Engineer: The target is bacterial 3-dehydroquinate dehydratase: MAKTPTVLILNGPNLNLLGEREPTIYGRTKLADIEKSCKKRAKELGLAVDFRQSNHEGELVDWIQAARRSHAAIIINPAAYTHTSVALLDALTATDLPIIEVHLSNIHRRERFRHHSYVSLAATGVICGLGAQGYLLALDAMATTLRTQEET

The starting binder is: QNESDEPLTPEEAAEHERRLEELKEVLEEAKAVGYPALAEVARITISNAKKYKNKKYLRLLRPQLENMKEDLEEKKAEAARNQ

Predicted structure:
């Protein structure tokens, strides 16, 4: 009997303030609401969710490194580290796990410096501009990815 | 295959130092024109450029710096219009 695969969902800096700042860009949904929705959807998909947030690059790196042995996949919203973190890129690359990058806003409609993502170089796919729904869509895609890996 | 870890050639090392100086200029100009989001990204990119000196990082830095310069020039043009 295979264990239920656990998806690590990581959230970068300041996402703990979601719903309080810049609601015209990010809406009024709180991060805790996203976590609840992810856990509900994951259960429907036969997945478990491990949902975390940190403002600290090194903590995110440590969690990614550990996920290689403890998780089946990573969904990551790197927030400000999207455009700046070589360390996250290197850590994600080293896991050899399926990775989906998510953004609440459509970063391609914002300033040009936001168009560049280090994380995208390690990610299997990117979902942006769909708000909280992007996390749920990433879980759906991950369920398909993990089923395909099991069949081979 | 660790292509990302290859050391820089002397020509690439010289380019890397030029790009680092350009980043410092972007940071100072972003601060001067009141563009804190760009200044923060520039500050962090400078820190990365001091830490990572290899072919992979130089390849990533080039388009990132071009995007920063373009955003800076647009901000400067907006500031000049509002004087």
């Amino acid at each position: 009997m295979a264990k239920t695969p656990t998806v690590l969902i990581l959230n970068g800096p300041n996402l703990n303030l979601l719903g309080e700042r810049e609601p015209t860009i990010y809406g009024r949904t709180k991060l805790a609401d996203i976590e609840k929705s992810c856990k509900k959807r994951a259960k429907e998909l036969g997945l478990a969710v491990d949902f975390r947030q940190s403002n600290h690059e090194g903590e995110l790196v440590d969690w990614i490194q550990a996920a290689r042995r403890s998780h089946a996949a990573i969904i990551i919203n790197p927030a400000a580290y999207t455009h700046t973190s070589v360390a996250l890129l290197d850590a994600l690359t080293a896991t050899d796990l399926p990775i989906i990058e998510v953004h609440l806003s459509n970063i391609h409609r914002r300033e040009r410096f936001r168009h560049h993502s280090y994380v995208s170089l390690a990610a299997t796919g990117v979902i942006c501009g769909l708000g909280a729904q992007g996390y749920l869509l990433a879980l759906d895609a991950m369920a398909t990815t993990l089923r395909t890996q099991e069949e081979t | 295959q660790n292509e990302s870890d290859e050391p820089l050639t002397p020509e690439e090392a010289a380019e890397h130092e030029r790009r680092l100086e350009e980043l410092k200029e972007v940071l100072e100009e972003a601060k001067a024109v009141g563009y804190p989001a760009l200044a923060e990204v520039a500050r962090i990119t400078i820190s990365n450029a001091k830490k990572y000196k290899n072919k992979k990082y130089l390849r990533l830095l080039r388009p990132q710096l071009e995007n920063m310069k373009e955003d800076l020039e647009e901000k400067k043009a907006e500031a000049a219009r509002n004087q």

Analyst: Every structure and binding outcome here is computed rather than measured.

Engineer: The first round is I44G+N67D. The binder's Ile44, in helix 2, rests on target Thr84, and its Asn67, in helix 3, on Arg112. Should I expect a boost in binding?

Analyst: Yes, a large boost is predicted, and this becomes the reference. Gly44 only grazes Thr84, while Asp67 keeps Arg112 and hydrogen-bonds to target His116. Binder Lys56 loses its salt bridge to Asp90. An acid plausibly suits the arginine and histidine, but either substitution could be responsible.

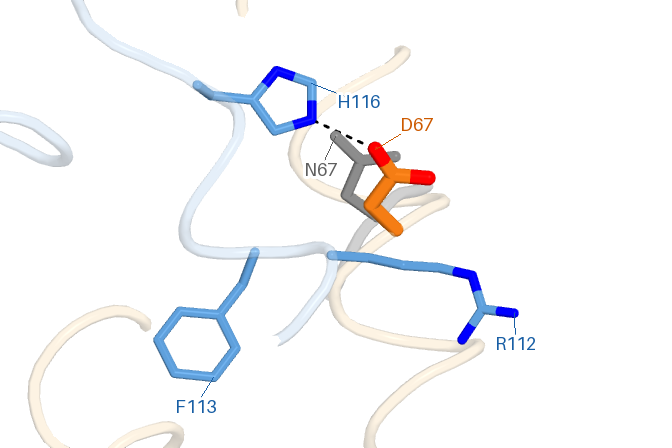
N67D beside target Arg112, Phe113 and His116, with the old side chain gray, the new one orange and target residues blue. The close-ups each come from a single predicted structure, whose polar contacts are dashed; only those that persist from model to model count as bonds in the text.

Engineer: Explain what Y35F does. This binder loop tyrosine lies against target Phe113.

Analyst: It enhances predicted binding and is kept. Phe35 touches the same ring, so the contacts don't explain the gain, though shedding a hydroxyl may suit a nonpolar neighbor.

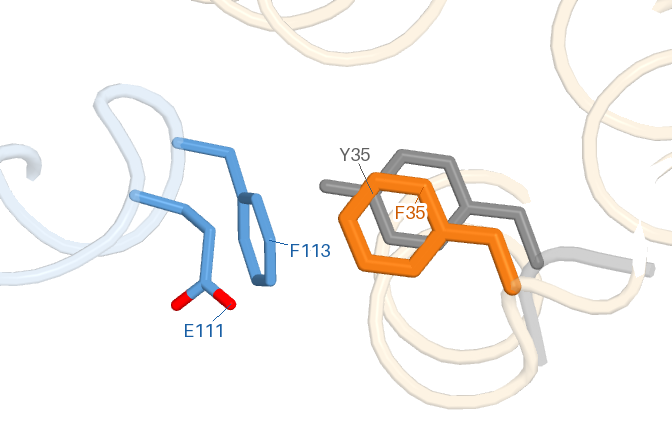
Y35F with target Glu111 and Phe113.

Engineer: Is Y57M+D71N an upgrade? In helix 3, Tyr57 touches target Tyr118. Asp71 hydrogen-bonds to the backbone of target Arg112 and Phe113 and salt-bridges to Arg112.

Analyst: No, a large predicted downgrade, and the binder cannot be placed reliably. Losing the aspartate's charge could matter, but so could losing the tyrosine ring.

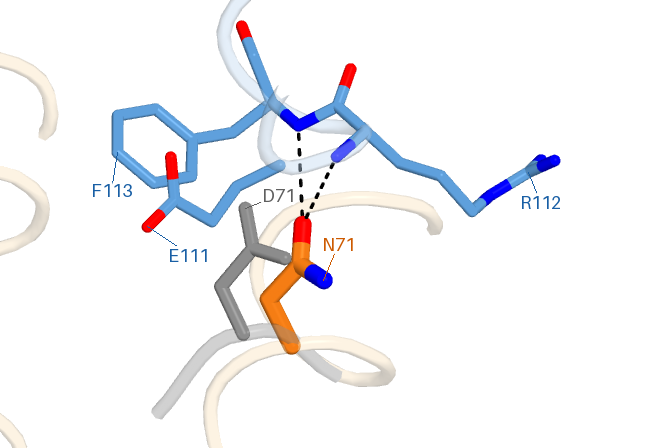
D71N with target Glu111, Arg112 and Phe113.

Engineer: Does binding survive A37R+N48Q intact? In helix 2, Ala37 brushes target Phe113 and Arg114, and Asn48 hydrogen-bonds to the Thr84 backbone.

Analyst: No, it weakens in the prediction. Arg37 pairs with target Glu22 but approaches Arg21 and Arg114, which may repel it. The longer Gln48 bonds to the Val86 backbone instead. Either change could be costly.

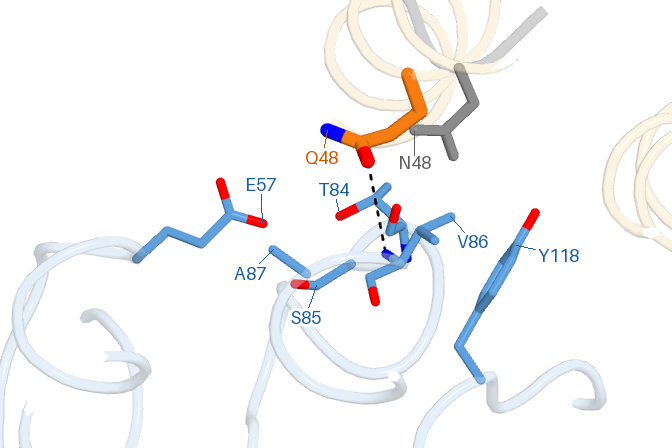
N48Q with target Thr84, Ser85, Val86 and their neighbors.

Engineer: Is Q64F expected to increase affinity? Gln64, in helix 3, touches target His116 and hydrogen-bonds to Tyr118 and the His83 backbone.

Analyst: Yes, an increase is expected, and we keep it. Phe64 sits against target His83, Phe113 and His116. Burying a large nonpolar group among those rings probably outweighs the lost hydrogen bonds.

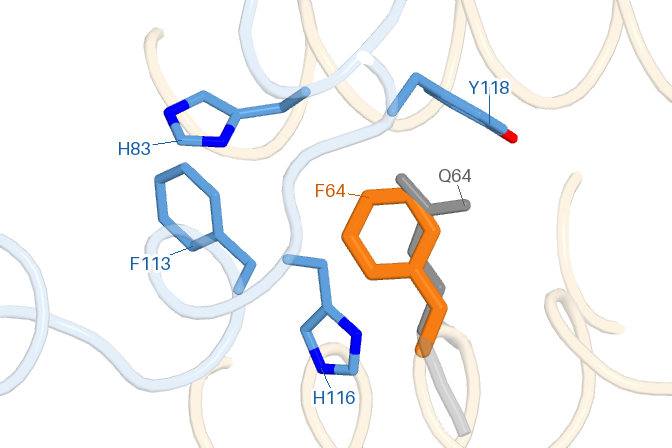
Q64F with target His83, Phe113, His116 and Tyr118.

Engineer: Would D71E be a step backward? Asp71 still holds the target's Arg112 side chain and the Arg112 and Phe113 backbone.

Analyst: Yes, predicted binding worsens sharply. Glu71 keeps the Arg112 backbone bond but loses the Phe113 bond and the salt bridge. The charge is unchanged, so the extra carbon probably misplaces the carboxylate.

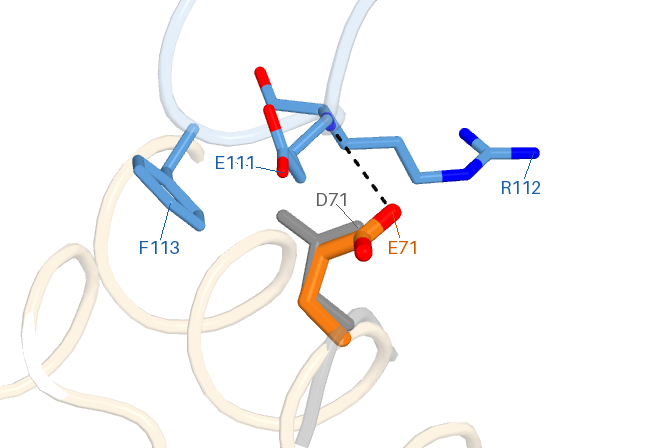
D71E with target Glu111, Arg112 and Phe113.

Engineer: Should I expect a boost from N48Y+E74Y? Asn48 bonds to the target's Thr84 backbone, and Glu74, in helix 3, salt-bridges to Arg112.

Analyst: No, expect a steep decline. Tyr48 hydrogen-bonds to target Glu57, Ser85 and the Ala87 backbone, while Tyr74 finds no lasting partner. The new contacts apparently cannot offset the lost bond, the lost bridge, or both.

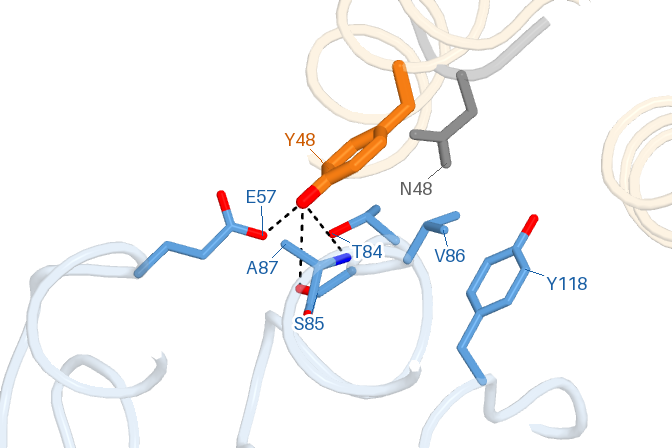
N48Y with target Glu57, Thr84, Ser85, Val86 and Ala87.

Engineer: What does E70L do? Glu70, in helix 3, leans on target Arg112 and forms a salt bridge with it.

Analyst: Predicted binding is essentially unchanged, so the reference stands. Leu70 still leans on Arg112. The bridge seems dispensable, perhaps because other binder acids surround that arginine.

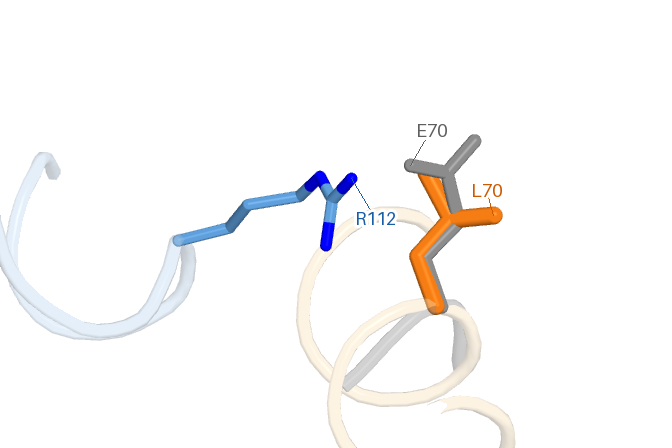
E70L with target Arg112.

Engineer: Is Y57V an upgrade? The binder's Tyr57 rests on target Tyr118.

Analyst: No, a predicted downgrade. Val57 touches target Val86 instead. It is probably too short to reach Tyr118, and valine also favors helices less.

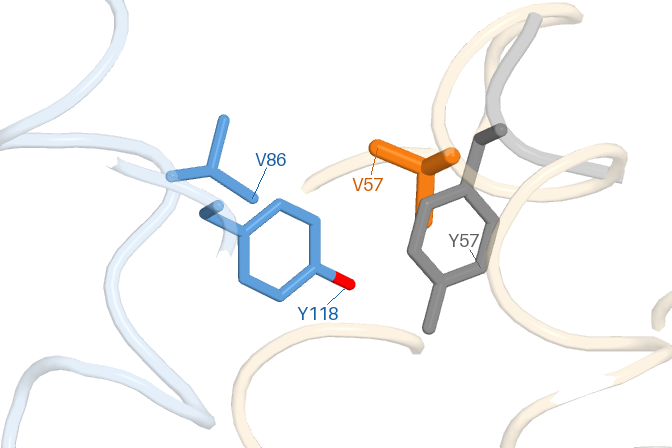
Y57V with target Val86 and Tyr118.

Engineer: Does binding survive L38I? Leu38, in helix 2, sits against target Phe113.

Analyst: No, it is predicted to weaken. Ile38 still meets Phe113, but binder Phe35 loses that ring and binder Val41 loses target His83. Branching nearer the backbone may disturb the neighbors' fit.

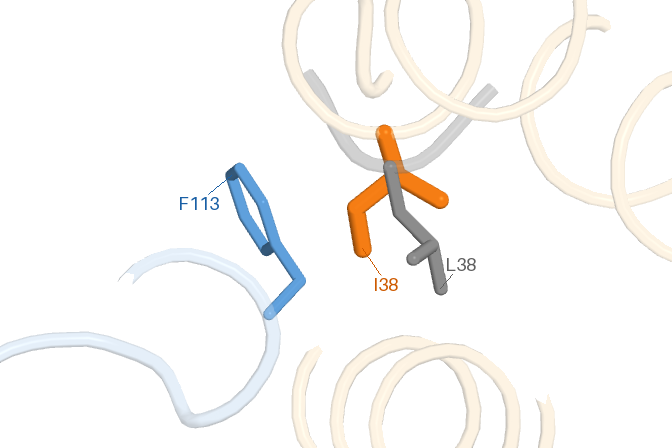
L38I with target Phe113.

Engineer: Is K56L+F64S expected to increase affinity? Lys56, in helix 3, just reaches target Leu89, while Phe64 meets His83, Phe113 and His116.

Analyst: No, a decrease is expected. Leu56 has no persistent contact, and Ser64 retains only His116. I suspect the missing ring, though this pair cannot isolate it.

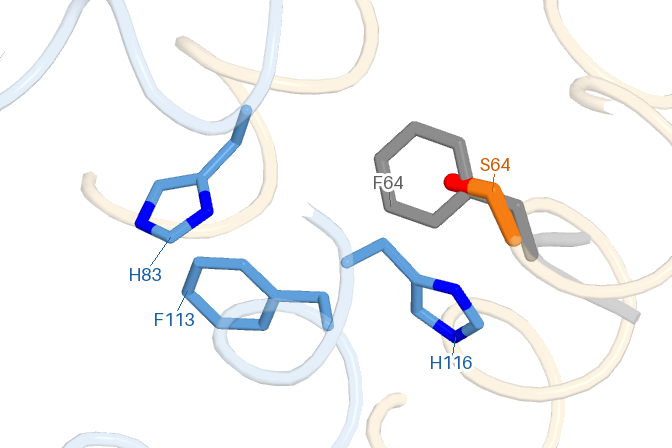
F64S with target His83, Phe113 and His116.

Engineer: Would F64L be a step backward, with Phe64 touching those same target rings?

Analyst: No, the prediction is more like standing still, and Phe64 stays. Leu64 holds Phe113 and His116, while binder Val41 and Pro63 pick up target Thr84 and His116. Nonpolar bulk seems to matter more than aromaticity.

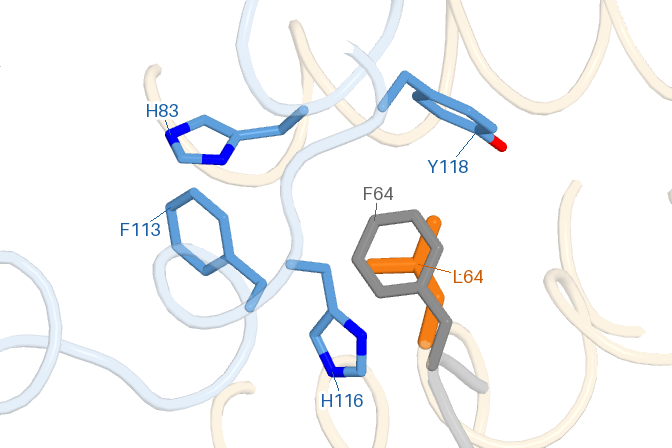
F64L with target His83, Phe113, His116 and Tyr118.

Engineer: Should I expect a boost from L38M+F64S? Both original residues touch target Phe113, with Phe64 also meeting His83 and His116.

Analyst: No, expect a large decline. Met38 keeps Phe113, but Ser64 again touches only His116. The small serine may leave a gap, although methionine's share of the loss is unknown.

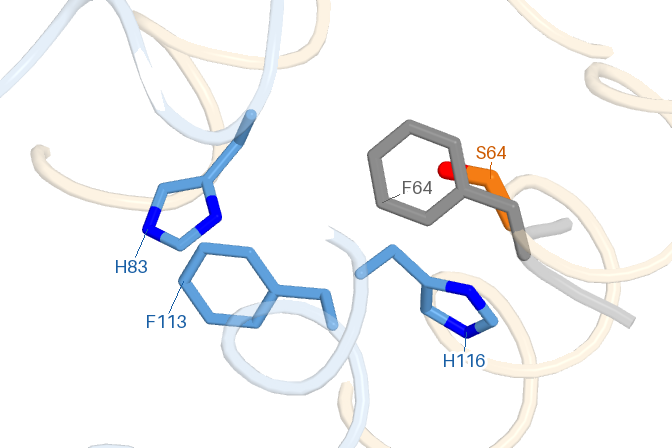
F64S with target His83, Phe113 and His116.

Engineer: Explain what F64T alone does to the contact with target His83, Phe113 and His116, and to binding.

Analyst: It severely impairs predicted binding. Thr64 merely skims His116. This isolates the position and suggests that a small polar residue cannot fill the space among those rings.

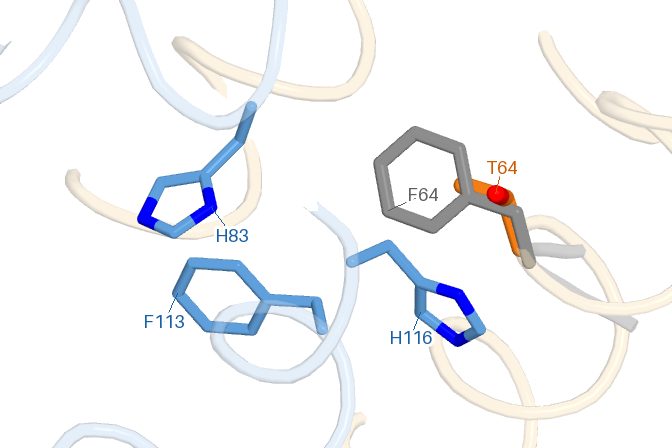
F64T with target His83, Phe113 and His116.

Engineer: Is D71V an upgrade? It replaces the aspartate bonded to target Arg112 and Phe113.

Analyst: No, a major predicted downgrade. Val71 touches target Glu111, Arg112 and Phe113 but forms no hydrogen bond or salt bridge. Together with the glutamate result, this suggests the site needs an acid of aspartate's length.

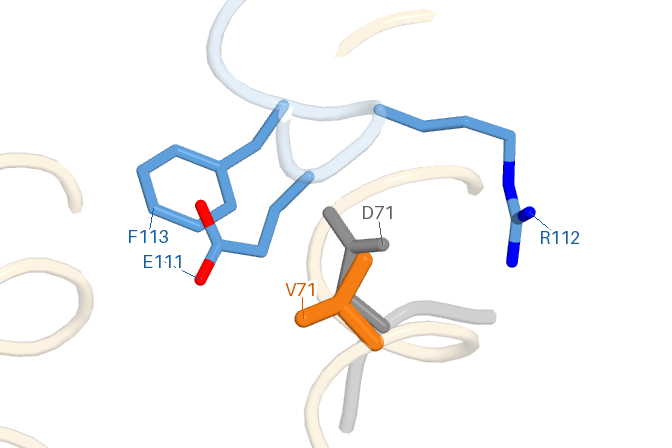
D71V with target Glu111, Arg112 and Phe113.

Engineer: Does binding survive T45N+E70A? Thr45, in helix 2, has no consistent target contact, and Glu70 pairs with Arg112.

Analyst: Yes, it is predicted to improve, and both substitutions enter the reference. Asn45 hydrogen-bonds to target Tyr118 and the His83 backbone, the partners Gln64 once had. Ala70 still touches Arg112, and binder Phe64 gains Tyr118. The restored bonds are a plausible cause, but neither substitution appears alone.

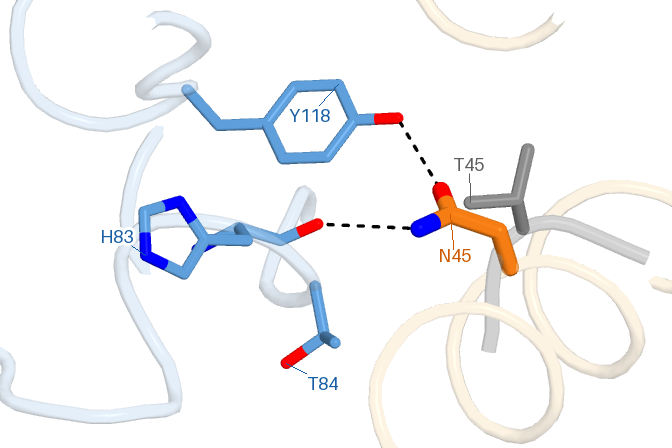
T45N with target His83, Thr84 and Tyr118.

Engineer: Is E40Q+Y57L expected to increase affinity? Glu40, in helix 2, grazes target Thr84, and Tyr57 contacts Val86 and Tyr118.

Analyst: No, no real change is expected, so the reference stands. Gln40 remains peripheral. Leu57 loses Val86 but, unlike valine, reaches Tyr118, which may be sufficient.

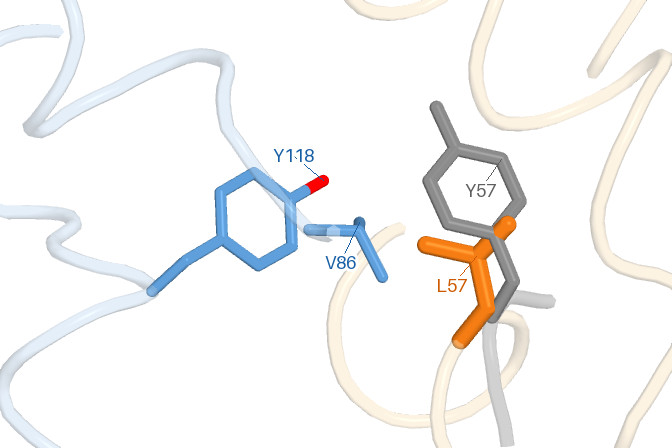
Y57L with target Val86 and Tyr118.

Engineer: Which design is best overall?

Analyst: The one carrying Y35F+I44G+T45N+Q64F+N67D+E70A. It has a confidently modelled interface and far better predicted binding than the start.

Its sequence is: QNESDEPLTPEEAAEHERRLEELKEVLEEAKAVGFPALAEVARGNISNAKKYKNKKYLRLLRPFLEDMKADLEEKKAEAARNQ

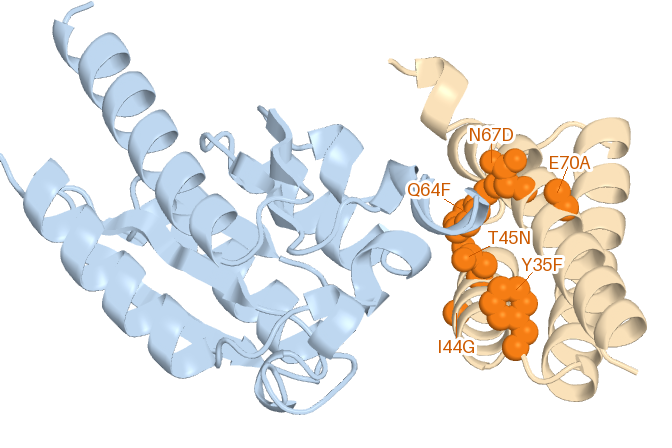
The final complex, with the target pale blue, the binder pale orange and side chains that differ from the start as orange spheres.

Engineer: What does this target want from a binder?

Analyst: The predictions favor nonpolar cover for the target's rings. That means phenylalanine or leucine at binder position 64, with Phe35, Leu38 and Val41 around target Phe113. Position 57 seems to need enough reach for target Tyr118, which binder Leu60 also touches.

They also favor short, well-placed polar groups, above all Asp71 against the target's Arg112 and Phe113 backbone. Binder Asp67 bonds to His116, Asn45 to His83 and Tyr118, and Asn48 to Thr84, though their individual contributions are unresolved. Position 70 needs no charge.

They disfavor small polar residues at 64, glutamate or valine at 71, valine at 57 and isoleucine at 38. Larger residues at 48 and arginine at 37 also look risky, but appear only in paired substitutions.